Substitutions in a nanobody against a DUF503 domain-containing protein

The nanobody covers a patch of strands and an adjoining helix on a DUF503 domain-containing protein from Chloroflexota. Small hydrophobic side chains and exposed backbone lie in the middle, with charged residues around the rim. Nothing here was measured in a laboratory: structures and binding effects alike are computational predictions.

Target sequence: MPIGSALVELEIPASNSLKDKRRVVKSVIARLRHRYNLAVAEVDSLDEWHRATIMLVTVANSSGYAHGLLEKAVDDLASWRLDCVIAAYEIEIW

Starting nanobody: QVQLVESGGGLVQPGRSLRLSCAASGYSFRIAYMAWYRQAPGKQRELVASIELGDITNYADSVKGRFTISRDNGKNTVYLQMNSLKPEDTAVYYCNVLFNRYWGQGTQVTVSS

Modelled complex:
């Protein structure tokens, strides 16, 4: 049974503090969880004011579906204009 | 680690066009943010154009309508089409990926009679 993950590197250029960064990341995570059946967490760059790394995880009965869901989630995140910029991402199927 | 190679710079007369290219290699992640910056002698490096995931583009006011940023994800390459060049466009142009994280070595653009 395939497990899919997306590791997404975000830049938050308008952030002026760790608190500002965390507010943006919380909004991103909440929106992703609301729209998709995904497990979502910030997993790296936790102490950086302008950068966050989040991971999205899903399970599906096919690799194509898992990959497609993660691609859609990343594309939607980019379209939501949540005061962050997607710098890079990588999707893996396990 | 990401390696960036710019090309396409040169000396041109005002009103002419140039197309800059930047090829990215040596990375495992899909690069979502790509940009062009420029730096004239004695001035700070400034954003010229950026392209984000979903082909969302941004341009400096001084180049809007004259420059076009584009990308070819199949070749990991970002382009800057520069039309109607002016002497004030003279600068070293730098490719940038991952939002200020990696920079190319730069390519000189000179617009002069």

Residues are numbered sequentially along each chain, without an antibody numbering scheme. Each mutant is made from the best design so far and compared with it.

1. Ala32Arg + Tyr33Ile gives a large predicted loss. Both original CDR1 residues form backbone hydrogen bonds with target Ala87, while Ala32 packs against target Ile86 and Tyr33 against target Val85. The mutant cannot be placed reliably on the target. Arginine may be too bulky so close to the strand, but the two substitutions cannot be judged separately.

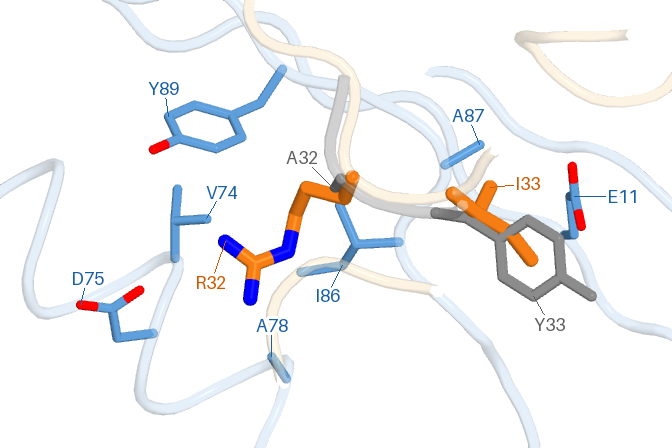
Ala32Arg + Tyr33Ile near target Ile86, Ala87 and Tyr89, with old side chains gray, new ones orange and target residues blue. Here and below, any dashes link polar atoms that lie close in one sampled model; a bond that most other predictions lack is treated as absent in the text.

2. Ile56Thr, in CDR2, is inferior by the score. Isoleucine only grazes target Ala78 and Arg81, and the smaller, more polar threonine keeps just the light touch on Arg81. Binder Phe29 also loses its packing against target Leu7, Glu9 and Tyr89, suggesting that a peripheral change can shift the fit elsewhere.

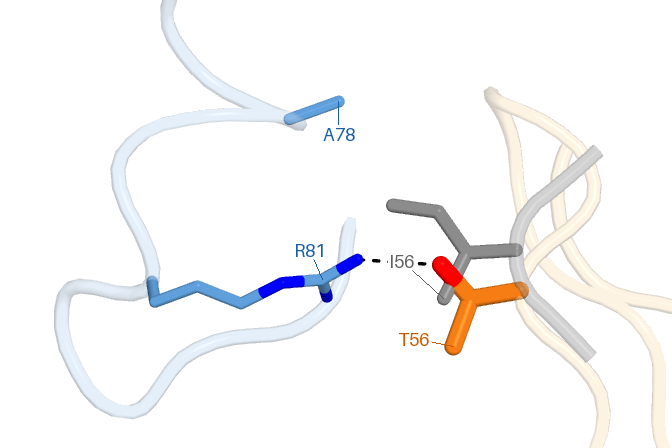
Ile56Thr with target Ala78 and Arg81.

3. Phe99Lys, in CDR3, brings a predicted loss. Both side chains pack against target Glu11, Pro13 and Val85, so the contacts alone do not explain it. Lysine gains no salt bridge with Glu11, and a flat, nonpolar ring probably covers proline and valine better than a flexible, charged chain.

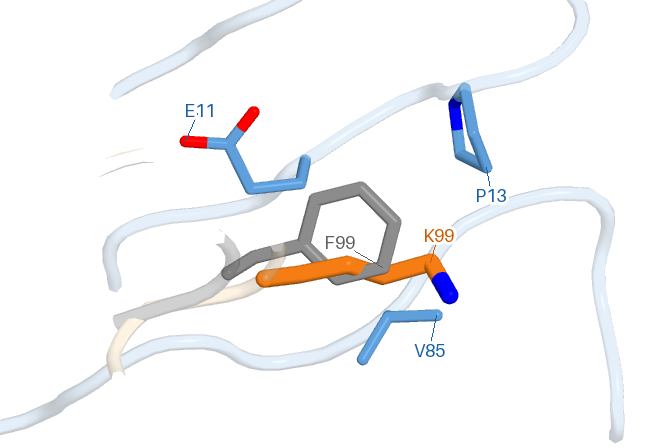
Phe99Lys with target Glu11, Pro13 and Val85.

4. Phe29Leu yields a predicted gain and becomes the best design so far. This CDR1 position touches the same target residues before and after: Leu7, Glu9, Ala88, Tyr89 and Glu90. With no new partner to account for the gain, one inference is that leucine's shape settles more comfortably against these strands.

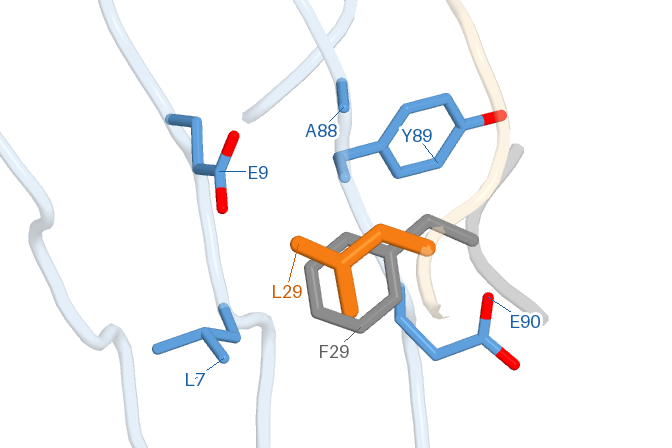
Phe29Leu with target Leu7, Glu9, Ala88, Tyr89 and Glu90.

5. With Tyr27Met, the score is far inferior. In CDR1, the tyrosine hydrogen-bonds to target Glu9 and packs against both Glu9 and Ala88. Methionine offers neither a hydroxyl donor nor a rigid ring, which may be why the mutant has no dependable binding pose.

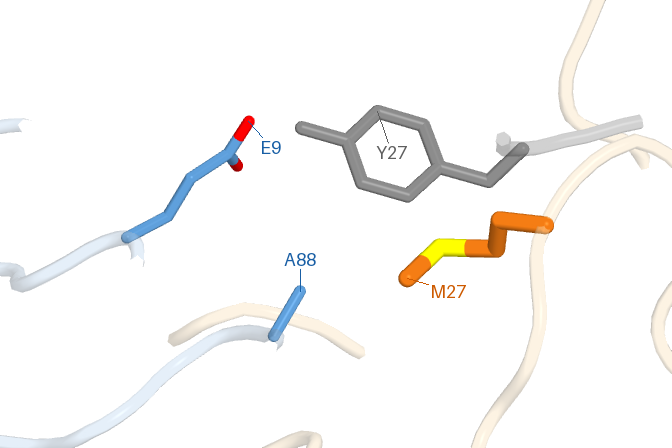
Tyr27Met overlaid on the earlier design's pose, with target Glu9 and Ala88.

6. Ala32Leu causes a large predicted loss. Alanine fits against target Ile86 while its backbone bonds to Ala87, whereas the leucine mutant yields no trustworthy complex. This time position 32 changes alone, and the result suggests that close backbone pairing leaves little room for a larger side chain, even a hydrophobic one.

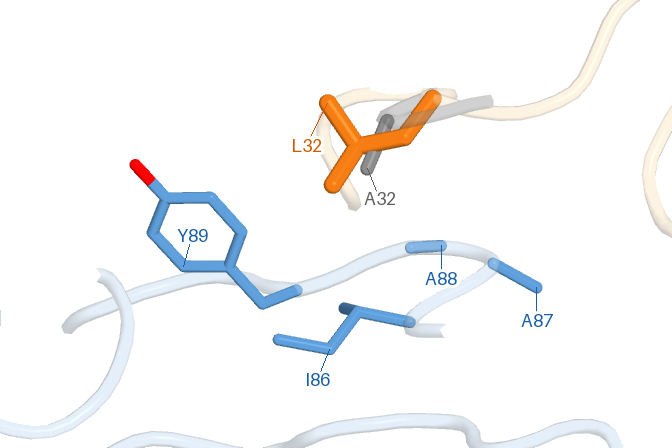
Ala32Leu with target Ile86, Ala87, Ala88 and Tyr89.

7. Leu29Tyr + Arg101Trp is far inferior by the score. Tyr29 retains all of leucine's partners. In CDR3, Trp101 still packs against target Arg51 but trades salt bridges with target Glu9 and Glu11 for a hydrogen bond to Glu11. Binder Ala32 gains packing on target Ala87, and binder Leu53 loses target Val74. The missing salt bridges are a plausible cause, though Tyr29 may contribute.

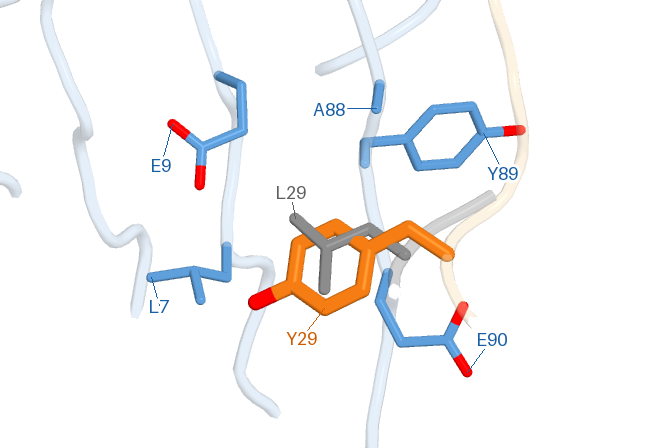
Leu29Tyr with target Leu7, Glu9, Ala88, Tyr89 and Glu90.

8. A large predicted loss follows Leu29Ile. Leucine's packing against target Leu7, Glu9 and Ala88 through Glu90 gives way to an uncertain pose. The two residues are isomers, so shape is the likely issue: isoleucine branches next to the backbone, whereas leucine and the original phenylalanine both branch one carbon farther out.

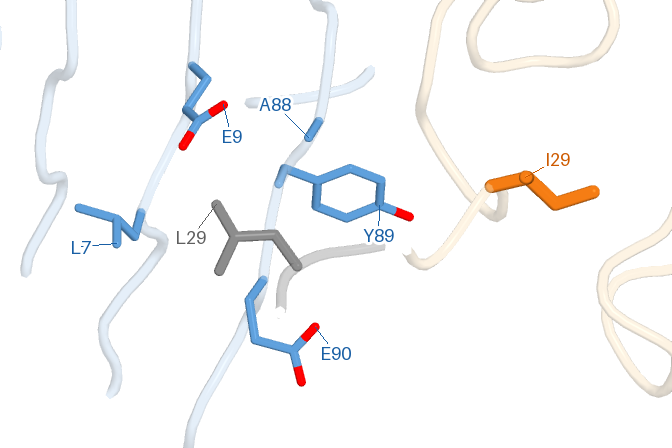
Leu29Ile overlaid on the earlier design's pose, with target Leu7, Glu9, Ala88, Tyr89 and Glu90.

9. Leu98Ser, in CDR3, scores as far inferior. Leucine covers target Ala87 and Ala88, and with serine no convincing complex emerges. A small, polar side chain probably leaves these nonpolar methyl groups poorly covered.

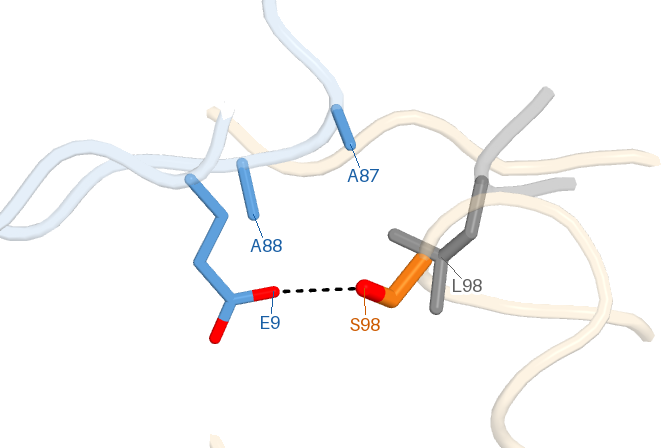
Leu98Ser with target Glu9, Ala87 and Ala88.

10. For Glu52Ile, the predicted loss is large, and the mutant's placement is unreliable. In the model of the best design so far, this CDR2 glutamate only brushes target Val85, which explains little. In the starting complex, however, it forms a salt bridge with target Arg81, so its charge may matter more than that light contact implies.

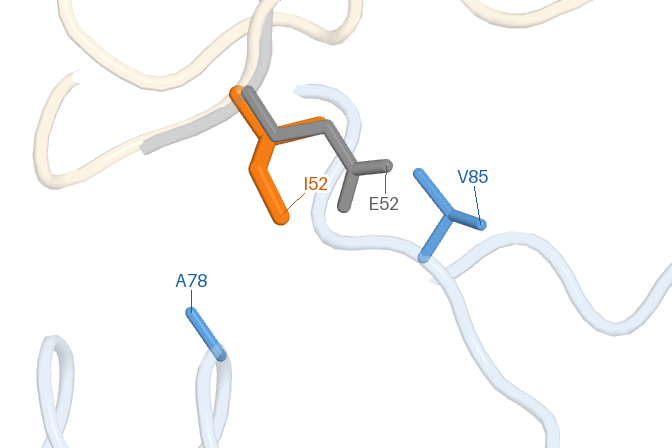
Glu52Ile overlaid on the earlier design's pose, with target Ala78 and Val85.

11. Gly54Leu is superior by the score and joins Phe29Leu in the best design so far. Glycine makes no consistent contact from this CDR2 position, while leucine reaches Asp75, Ala78 and Ser79 on the target's helix. The added packing appears to outweigh the contact that neighboring binder Leu53 loses with target Val74.

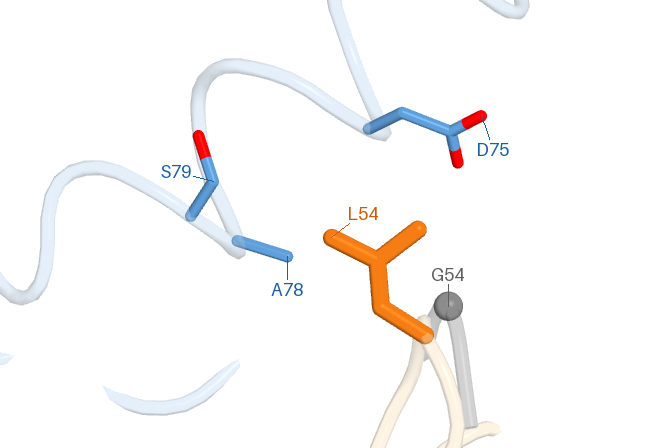
Gly54Leu with target Asp75, Ala78 and Ser79.

12. Tyr27Lys + Leu98Trp produces a large predicted loss. Despite its complementary charge, Lys27 has no steady target contact, giving up tyrosine's hydrogen bond to Glu9 and its packing. Trp98 keeps target Ala87 and Ala88 and adds Glu9, but binder Leu29 loses target Leu7, Glu9 and Ala88. Either the missing tyrosine or crowding by tryptophan could be displacing CDR1.

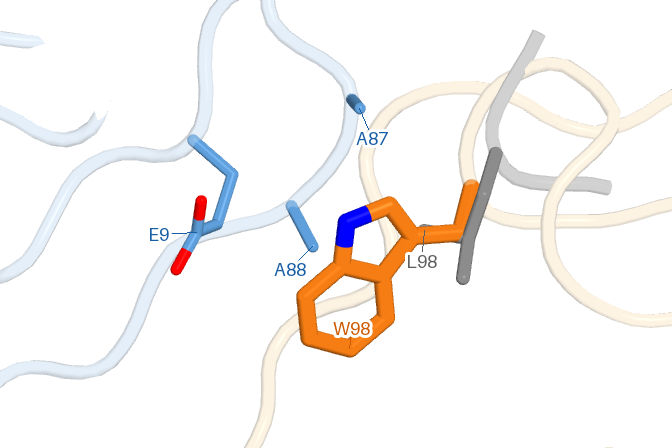
Leu98Trp with target Glu9, Ala87 and Ala88.

13. Ile56Phe + Leu98Val gives a predicted gain, and both substitutions are carried forward. Phe56 packs against target Ser79 and Arg81, where isoleucine only skimmed Ala78 and Arg81. Val98 keeps target Ala87 but gives up Ala88, and binder Arg30 gains packing on target Glu90. An aromatic ring is a good partner for arginine, and valine preserves nonpolar cover, but neither substitution can be credited alone.

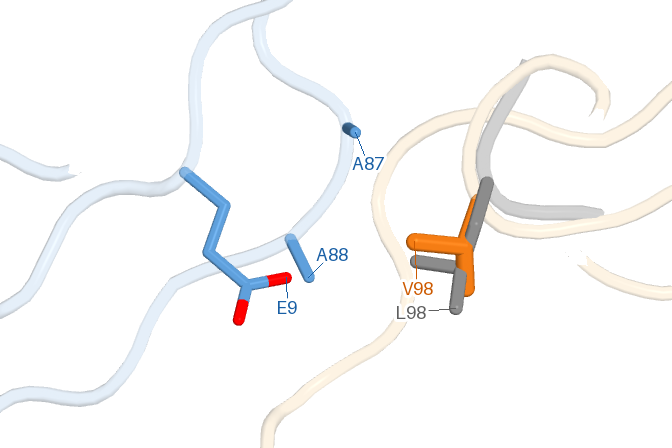
Leu98Val with target Glu9, Ala87 and Ala88.

14. By the score, Glu52Pro is far inferior. The glutamate now forms a salt bridge with target Arg81 and packs against Val85, while the proline mutant finds no reliable pose. Proline may distort CDR2, but it also removes the negative charge, as isoleucine did, which offers a common explanation.

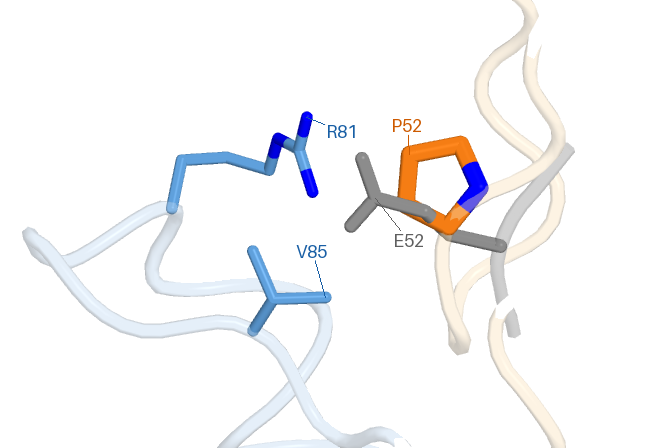
Glu52Pro overlaid on the earlier design's pose, with target Arg81 and Val85.

15. Tyr33Leu + Leu53Tyr leads to a large predicted loss, with no well-defined complex. Beforehand, Tyr33 lies against target Val85 and bonds to the Ala87 backbone, and Leu53 of CDR2 packs against target Ala78, Ile86 and Tyr89. Leucine may cover Val85 less well, or tyrosine may crowd the space between helix and strand.

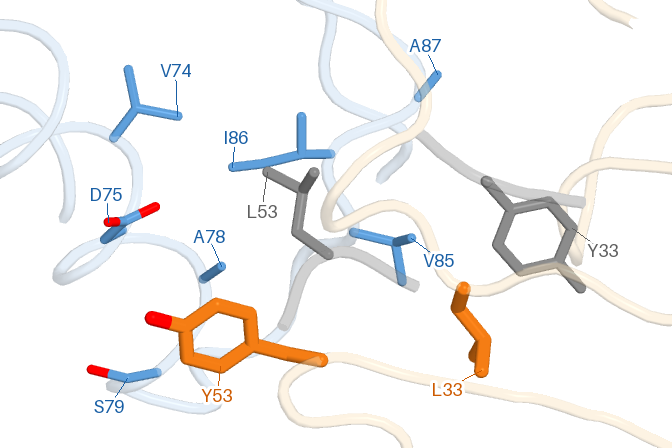
Tyr33Leu + Leu53Tyr near target Val74, Ala78, Val85, Ile86 and Ala87.

16. Asn58Trp + Arg101Glu ends up far inferior by the score, and its pose is uncertain. Asn58, in CDR2, has no stable target contact, while Arg101 forms salt bridges with target Glu9 and Glu11 despite lying near the like-charged Arg51. Reversing the charge would set glutamate against both acids, a likely penalty, although an effect of Trp58 cannot be excluded.

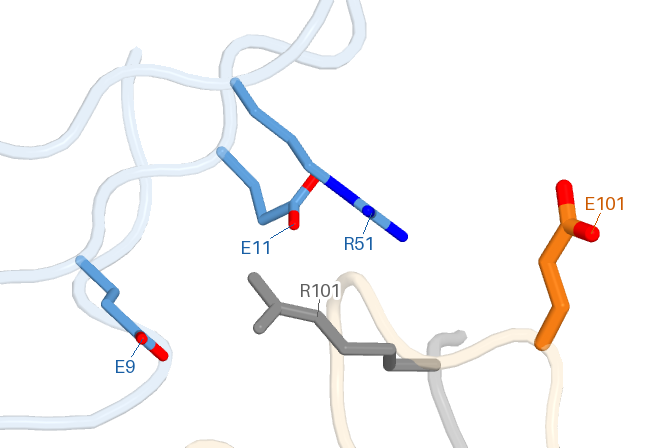
Arg101Glu overlaid on the earlier design's pose, with target Glu9, Glu11 and Arg51.

The best design overall is mutant 13, carrying Phe29Leu + Gly54Leu + Ile56Phe + Leu98Val. It is far superior to the starting nanobody by the score, and its interface is predicted with confidence.

Final nanobody: QVQLVESGGGLVQPGRSLRLSCAASGYSLRIAYMAWYRQAPGKQRELVASIELLDFTNYADSVKGRFTISRDNGKNTVYLQMNSLKPEDTAVYYCNVVFNRYWGQGTQVTVSS

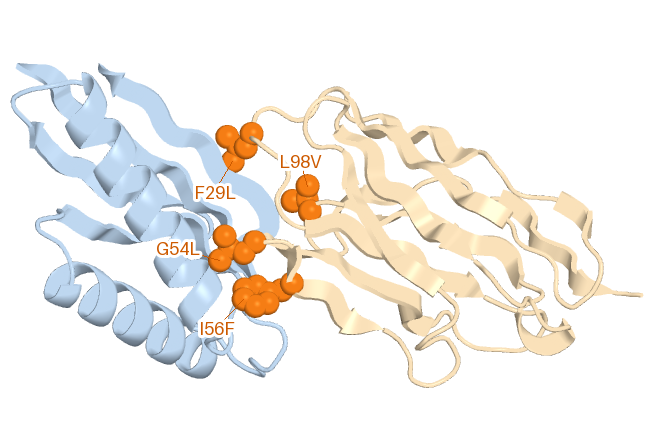
The whole final complex, with the target pale blue, the nanobody pale orange and side chains that differ from the start as orange spheres.

The predictions favor a binder that follows the target strand from Val85 to Glu90, with backbone hydrogen bonds from binder residues 30, 32 and 33. That fit appears to need a small residue at 32, leucine at 29 and a moderately sized hydrophobic residue at 98. Binder Phe99 covers target Pro13 and Val85, and Tyr33, never substituted alone, also rests on Val85. Toward the helix, the favored design keeps Leu53 and adds nonpolar bulk with Leu54 and Phe56.

At the rim, the predictions favor matched polar partners: binder Tyr27 for target Glu9, binder Arg101 for target Glu9 and Glu11, and binder Glu52 for target Arg81. The evidence for Arg101 comes only from paired substitutions. They argue against removing these partners, enlarging position 32, branching near the backbone at 29, and replacing the hydrophobic residues at 56, 98 or 99 with small polar or charged ones.